# Design review: an antibody Fv against fission yeast eIF3m

The target is eukaryotic translation initiation factor 3 subunit M (eIF3m) from Schizosaccharomyces pombe, represented by this sequence: DDEQSFAFLLEAVKMDNSTADEAVRELVQRAVNSPKYFFFDDIVTLPPVQQLEQSTLQLLGILSGGMTDDYVSWVAENHAHCQHQKFDEDAIARKMKLLTIASLATQAPNNTLSYGDVAKSLKIDENEVELWIIDVIRAGLVEGRMSQLTKTLSIHRSSY

The starting Fv has these heavy and light variable domains: VH: EVTLKESGPALVKPTQTLTLTCTFSGFSLSDRNVAVGWIRQPPGKALEWLANIYFNDDKYYNPSLKNRLTISKDTSKNQVVLTMTNMDPVDTATYYCARLDLGYMDVWGQGTMVTVSS VL: DIQMTQSPSSLSASVGDRVTITCLASEDIYSELAWYQQKPGKAPKLLIYAASSLQSGVPSRFSGSGSGTDYTLTISSLQPEDFATYYCQQSGAIPRTFGGGTKVEIK

Predicted starting complex, target first:
């Protein structure tokens, strides 16, 4: 199945620095498009991946440590690149919002993240924030408790 | 009110380096998702894109001029600077800076005419 | 580089006429196309972005359409202030490239 074949592909690229360019590109494509893959440090550091073109490396850098605004700026200059590489711009945009919330959660003072700060960072209506927080919790990136009364997320754990 | 204004020399000799400054107001490059770009237009000819710089210091250059262009910003001064080396008479043009919002050049400066001649 | 071929290079039309300007890209630009109006001695003004979206403050007589490689700017009823040169510009690939322009002259 798709998860097992991705795991085999990742392991194959890890084991062989001379892995064929086609296989390296398939690994990257599947990772960036996957709604379930979030840990891009594991990919960006692979020697065959570091031989890819600068636009792809910039995207992987954003996925490993950037925020939504970094992606929005990158994609504005890289639409053709995404089309040629078969990167799903919308899937990546959704992933970046989840990663941005996880980053905000890690840095939140007193382990409390306000819905207002999330809405501002993601450039969304505050009414949408709880749905995104539910998604980031289901992704396993953050553990916490939402309060609609105080409009905050109390963070118990952030793994990002 | 968003405005941009280009400044720099009107006359440059061949082989010299051109430095142009774009000073803007009504927005800041600390505002996310915006950029400032440079475009030129030779007299009576079509527009040619030169470079963009984003709030996060990402930079994009026209590959045909890649070894001649440098773009930089000073966010505290609301300025973007373009440097173009080894000027030639074919580089004679009006040079514009513009704000990009979501990748589109929505506000332009008035332009500055640069003539390259001995 | 993606070449943008604009036609016609010039045209003359009367006030009230429907004017159509076309822009052909040498490869797919994924609707990442803008239209600009430039009057003599002035900077370009953005009219249309993303192929068909009207920029704020631009009269509704201007419209854009197209996809893939073929794009069109339409002025539904030409006005005297529409005397200008019009440019298309793609932003789907680096470098961003402009068409050669269409000069619209009012009879």
């Amino acid at each position: 199945d798709d998860e097992q074949s991705f795991a085999f592909l990742l392991e194959a690229v890890k084991m062989d620095n001379s892995t064929a360019d086609e296989a390296v590109r398939e690994l990257v494509q599947r990772a960036v498009n996957s709604p379930k893959y979030f840990f891009f440090d594991d990919i960006v550091t692979l020697p065959p991946v570091q031989q890819l073109e600068q636009s792809t490396l910039q995207l992987l850098g954003i996925l490993s440590g950037g925020m939504t605004d970094d992606y929005v700026s990158w994609v504005a200059e890289n639409h053709a690149h995404c089309q040629h590489q078969k990167f799903d711009e919308d899937a990546i945009a959704r992933k970046m919002k989840l990663l941005t919330i996880a980053s905000l959660a890690t840095q939140a003072p007193n382990n409390t993240l306000s819905y207002g700060d999330v809405a501002k960072s993601l450039k969304i209506d505050e009414n949408e924030v709880e749905l995104w927080i539910i998604d980031v919790i289901r992704a396993g990136l953050v553990e916490g408790r939402m309060s609609q009364l105080t409009k905050t997320l109390s963070i118990h754990r952030s793994s990002y | 009110e968003v405005t941009l204004k280009e400044s720099g020399p009107a006359l440059v000799k061949p082989t010299q380096t051109l430095t142009l400054t774009c000073t803007f107001s009504g927005f800041s490059l600390s505002d996310r998702n915006v950029a400032v770009g440079w475009i030129r237009q030779p007299p009576g000819k079509a527009l040619e894109w030169l470079a963009n710089i984003y709030f996060n210091d990402d930079k994009y250059y026209n590959p045909s001029l890649k070894n001649r262009l440098t773009i930089s910003k000073d966010t505290s001064k609301n300025q973007v600077v373009l440097t173009m080396t080894n000027m030639d008479p074919v580089d004679t043009a009006t040079y514009y800076c513009a704000r990009l919002d979501l990748g589109y050049m929505d506000v332009w400066g008035q332009g500055t005419m640069v003539t390259v001649s001995s | 580089d993606i070449q943008m071929t604009q036609s016609p290079s010039s045209l003359s039309a009367s006030v009230g006429d429907r004017v159509t300007i076309t822009c052909l890209a040498s490869e797919d630009i994924y609707s990442e196309l803008a239209w600009y109006q430039q009057k003599p001695g002035k900077a370009p003004k953005l009219l249309i972005y993303a192929a068909s979206s009207l920029q704020s403050g631009v009269p509704s007589r201007f419209s854009g359409s197209g996809s893939g490689t073929d794009y069109t700017l339409t002025i539904s009823s030409l006005q005297p202030e529409d005397f200008a040169t019009y440019y298309c510009q793609q932003s789907g690939a680096i470098p961003r490239t402009f068409g050669g322009g269409t000069k619209v002259e009012i009879k």

The site is a mostly helical surface, with acidic target residues D69, D70 and E77 followed by H79, A80 and Q83. In the starting design, heavy CDR-H1 meets target D69, heavy CDR-H2 reaches from there to E77, and the light chain covers the stretch from E77 to Q83. Binder residues are marked heavy or light, and numbering runs sequentially along each chain rather than by an antibody scheme.

All structures and outcomes here are computed, and none is an experimental measurement. Each design is compared with the reference, meaning the best design up to that point.

## CDR-H1 and the surroundings of target D69 and E77

The first design carries heavy N33Y and is predicted to weaken binding. In the reference, heavy N33 hydrogen bonds to target D69 and rests against D69 and V72. With tyrosine, the complex has no reliable predicted arrangement, so no new contacts can be read. The ring may be too bulky for this spot, and the starting design remains the reference.

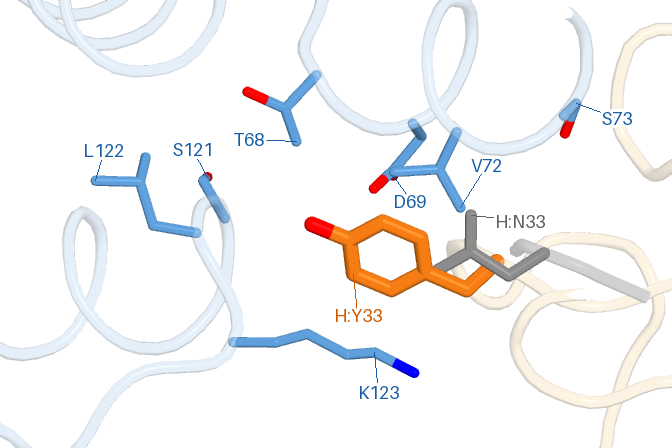
Heavy N33Y is shown near target D69, V72, S73 and K123, with the old side chain in gray, the new one in orange and target residues in blue. In every panel, a dashed line is a polar contact in that particular model; the discussion ignores those that don't recur across predictions.

Heavy Y60K, in CDR-H2, is expected to reduce affinity sharply. The tyrosine lies against target E77, whereas the lysine design cannot be placed with confidence. A positive charge might seem a natural partner for glutamate, but a flexible lysine probably cannot replace the broad surface of the ring.

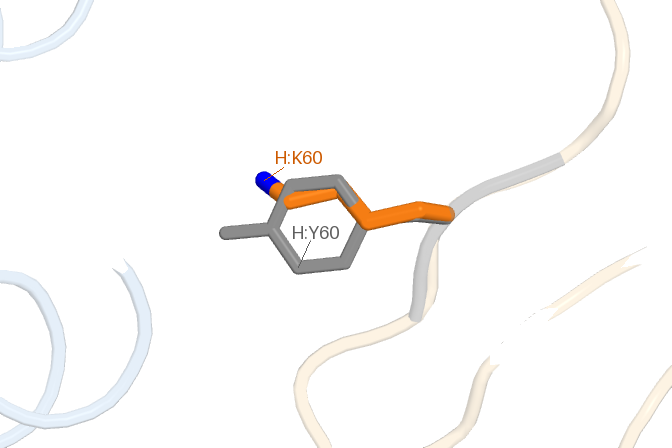
Heavy Y60K is shown with the old binder laid onto the new pose and no target residue near enough to draw.

With heavy N33G, binding is predicted to strengthen greatly. The asparagine's hydrogen bond and packing disappear, and glycine only grazes target D69, S73 and K123, so its own contacts do not explain the gain. Removing the side chain may let the loop settle more favorably against the target, which would also fit the poorer result with tyrosine. This design becomes the reference.

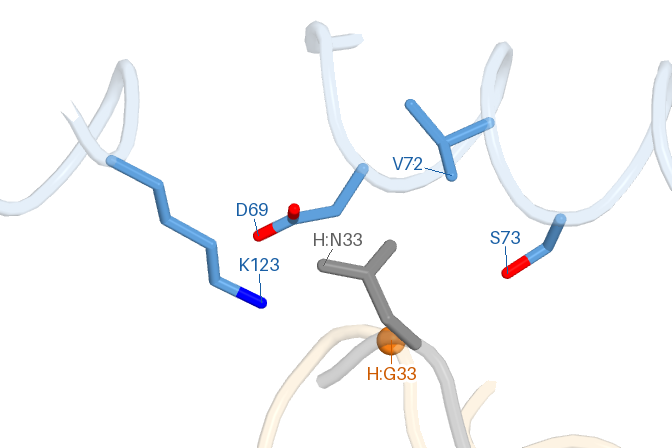
Heavy N33G is shown with target D69, V72, S73 and K123.

Next door, heavy R32K is predicted to weaken binding severely. In the reference, the arginine lies against target M67 and D69, forms salt bridges with D69 and D70, and makes a backbone hydrogen bond to K123. Lysine keeps the charge but yields no dependable pose. The likely difference is arginine's wide guanidinium group, which can engage neighboring carboxylates together.

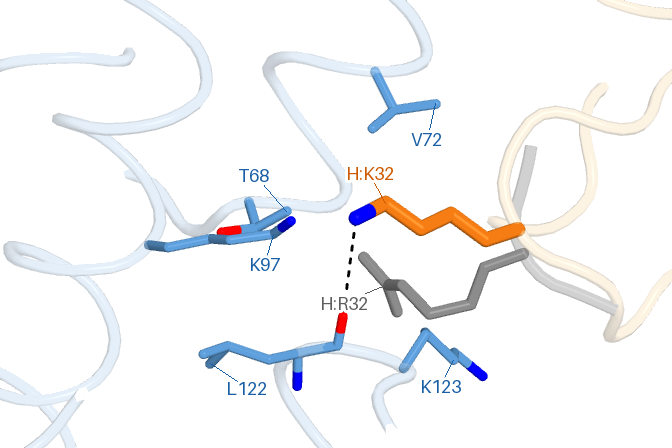
Heavy R32K is shown near target T68, V72, K97, L122 and K123, with the old binder overlaid on the new pose.

## CDR-H2 along target D69, D70 and S73

A large loss of affinity is expected from heavy N56R. The asparagine hydrogen bonds to target D70, and with arginine the binder's placement becomes uncertain. An acidic neighbor does not guarantee that a positive charge fits, and the long side chain may overshoot a contact suited to a short amide.

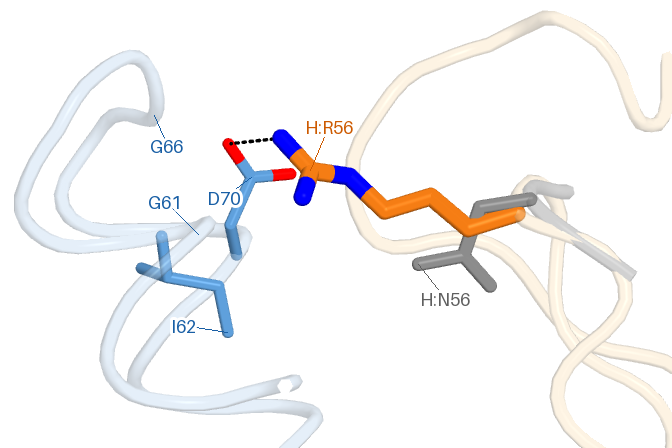
Heavy N56R is shown near target G61, I62, G66 and D70, with the old binder superposed on the new pose.

Heavy F55S is also predicted to weaken binding greatly. Phenylalanine covers target D69 and D70, while the serine design has no trustworthy set of contacts. This suggests that the patch, although charged, benefits from a large packing surface that serine cannot supply.

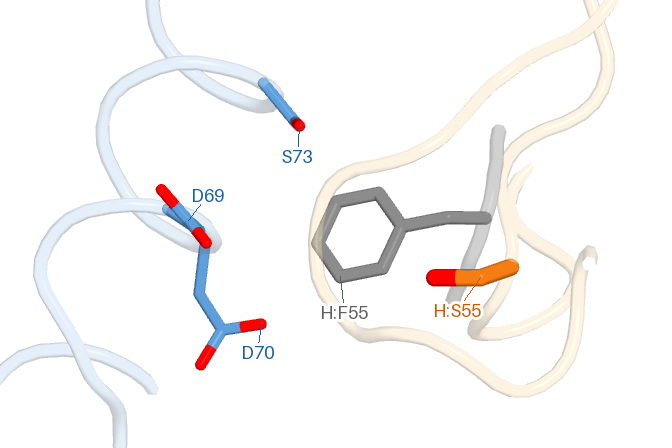
Heavy F55S is shown with target D69, D70 and S73.

At the same position, heavy F55W is expected to enhance affinity. Tryptophan keeps the packing against target D69 and D70 and adds a hydrogen bond to S73. Its indole offers both an aromatic face and an NH donor, a plausible match for this polar surface. The reference now carries heavy N33G and heavy F55W.

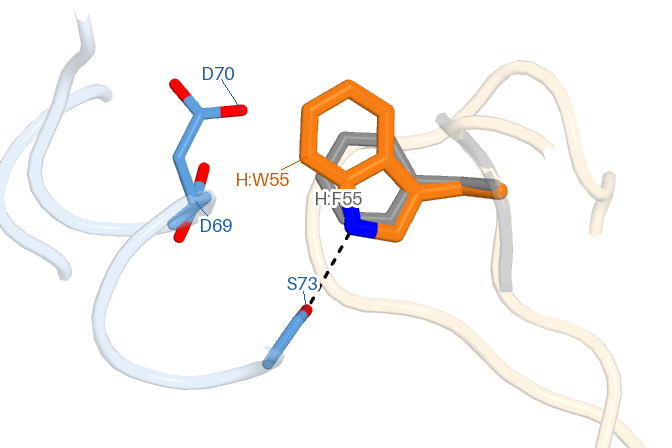
Heavy F55W is shown with target D69, D70 and S73.

## CDR-H2 and the light chain, toward target H79 and Q83

Pairing heavy Y54N with light G92F leaves predicted affinity about the same. Heavy Y54 rests on target S73 and E77 and hydrogen bonds to E77, whereas asparagine scarcely reaches either. Light F92 keeps the glycine's backbone-to-backbone hydrogen bond with target A80 and adds packing against H79, A80 and Q83. Elsewhere, heavy W55 gains packing against target S73, and heavy R32 loses its backbone hydrogen bond to target K123. A light-chain gain may offset a heavy-chain loss, but neither edit is tested alone. Neither is carried forward.

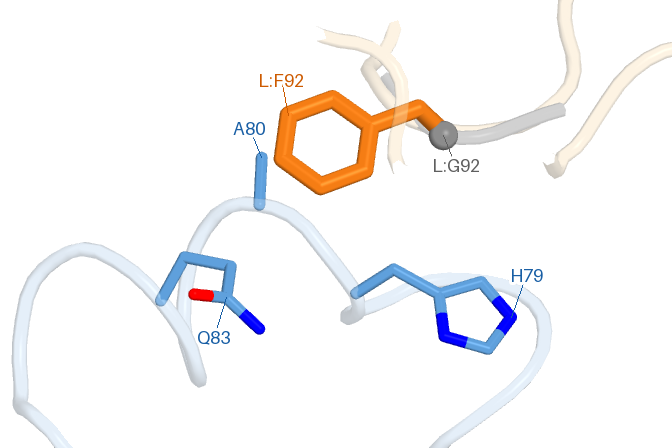
Light G92F is shown with target H79, A80 and Q83.

The design combining heavy W55R and light Y30A is expected to reduce affinity steeply. It removes the indole that meets target D69, D70 and S73, along with the light-chain ring that touches target Q83. No reliable pose emerges to show what replaces them. The loss of an aromatic at heavy 55 echoes the serine design, though either edit, or both, could be responsible.

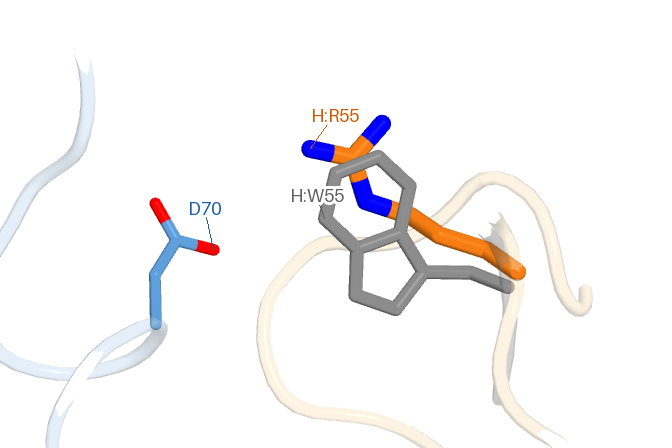
Heavy W55R is shown near target D70, with the old binder overlaid on the new pose.

For heavy Y60D, the prediction is much weaker binding. The ring that lies against target E77 is gone, and the modelled complex is too uncertain to interpret. Aspartate could repel the glutamate, but since lysine also fares badly here, lost ring packing is the simpler shared explanation.

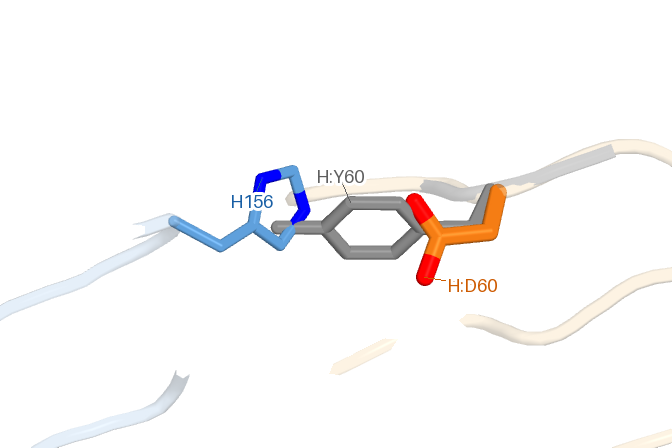
Heavy Y60D is shown near target H156, with the old binder laid onto the new pose.

Together, light E32Y and light G92Y are predicted to strengthen binding. Light E32 touches and hydrogen bonds to target H79, but sits close to the like charge of target E89. Tyrosine preserves the H79 contacts and replaces that unfavorable pairing with a hydrogen bond to E89. Light Y92 retains the backbone hydrogen bond with target A80 and lays its ring against H79, A80 and Q83.

Relief of repulsion and added packing are both plausible contributors, and this design cannot separate them. Both edits join the reference.

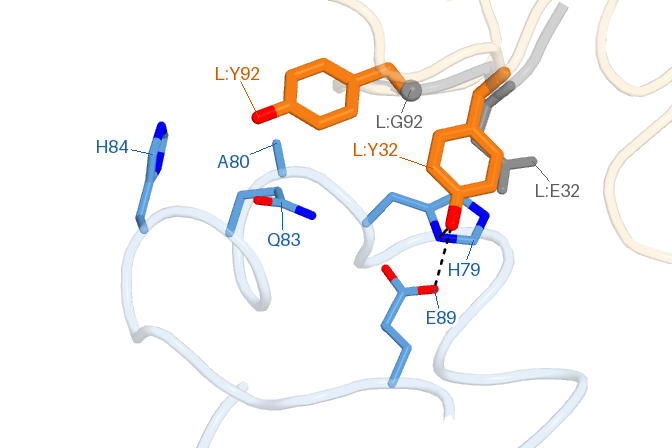
Light E32Y and light G92Y are shown with target H79, A80, Q83, H84 and E89.

## The salt bridges at target E77, D69 and D70

Light R96N is expected to reduce affinity drastically. The arginine, in CDR-L3, forms a salt bridge with target E77, and the asparagine design gives no credible binding geometry. Being short and neutral, asparagine presumably lacks both the reach and the charge for this contact.

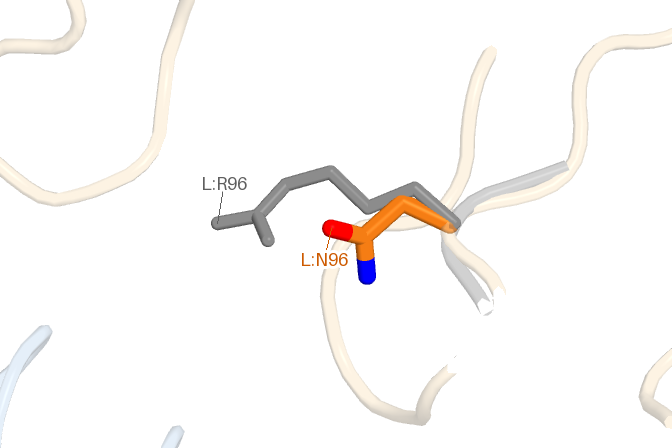
Light R96N is shown with the old binder superposed on the new pose and no target residue within drawing range.

Binding is likewise predicted to weaken greatly with heavy R32N. The edit removes the side chain that bridges target D69 and D70, at a residue that also makes a backbone hydrogen bond to target K123. The new contacts cannot be assigned with confidence. Taken with the lysine design, this points to a need for arginine's shape as well as its charge.

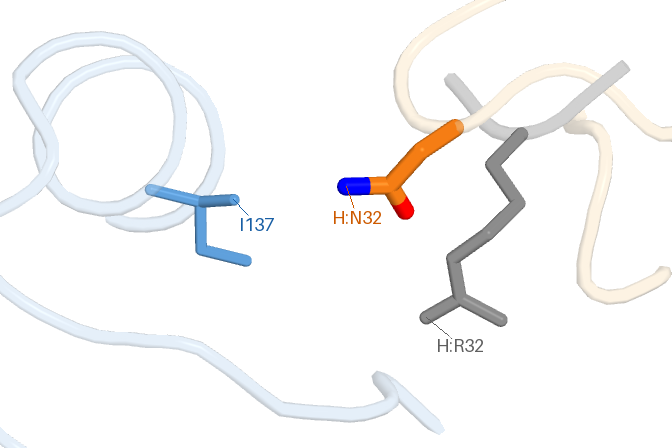
Heavy R32N is shown near target I137, with the old binder overlaid on the new pose.

Heavy Y60H combined with light R96K is expected to reduce affinity. Histidine still lies against target E77, and lysine keeps the salt bridge to E77 while adding a hydrogen bond to the backbone of target A76. The contacts alone therefore do not explain the loss. A smaller ring or a different charged group may fit less well, but the effects are not separated, and the reference stands.

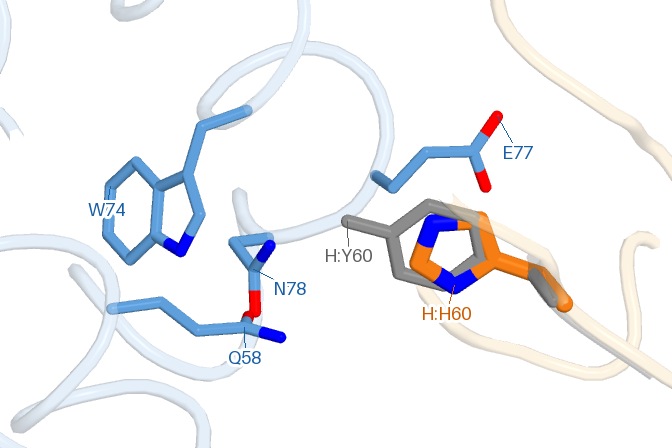
Heavy Y60H is shown with target Q58, W74, E77 and N78.

## The whole interface

The best design overall carries heavy N33G, heavy F55W, light E32Y and light G92Y, and is predicted to bind far more strongly than the start, with a confidently modelled interface.

Its sequence is: VH: EVTLKESGPALVKPTQTLTLTCTFSGFSLSDRGVAVGWIRQPPGKALEWLANIYWNDDKYYNPSLKNRLTISKDTSKNQVVLTMTNMDPVDTATYYCARLDLGYMDVWGQGTMVTVSS VL: DIQMTQSPSSLSASVGDRVTITCLASEDIYSYLAWYQQKPGKAPKLLIYAASSLQSGVPSRFSGSGSGTDYTLTISSLQPEDFATYYCQQSYAIPRTFGGGTKVEIK

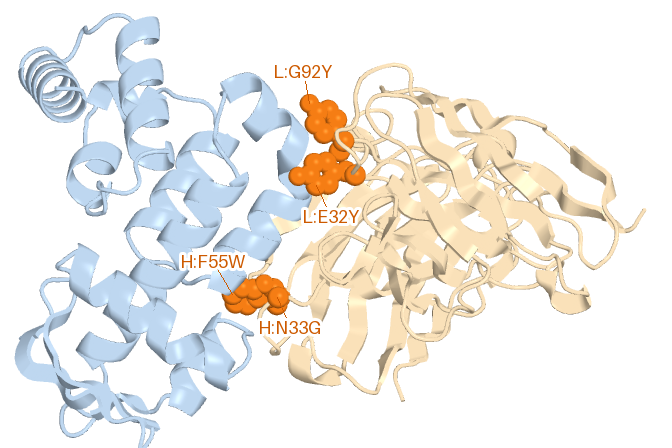
The final complex is shown with the target in pale blue, the binder in pale orange and the side chains that differ from the start as orange spheres.

The predictions favor a binder that meets this target's acidic residues with well-placed arginines and aromatic rings. Heavy R32 pairs with target D69 and D70, and light R96 with target E77. Heavy Y60 also lies against E77, while heavy N52 and heavy Y54 hydrogen bond to it, though the separate value of those bonds is untested. Among the residues tried, heavy 55 does best as tryptophan, which combines packing with a hydrogen bond to target S73, and heavy 33 does best as glycine. Tyrosines at light 32 and light 92 are favored as a pair against target H79, A80, Q83 and E89, with light Y30 alongside on Q83.

The predictions argue against bulk at heavy 33, serine at heavy 55, either charge at heavy 60, and replacement of either arginine. An acidic residue facing target E89 is probably best avoided too. Positive charge alone is a poor guide on this surface: lysine at heavy 32 or heavy 60 and arginine at heavy 56 are each expected to reduce affinity sharply, despite the acidic target residues next to those positions.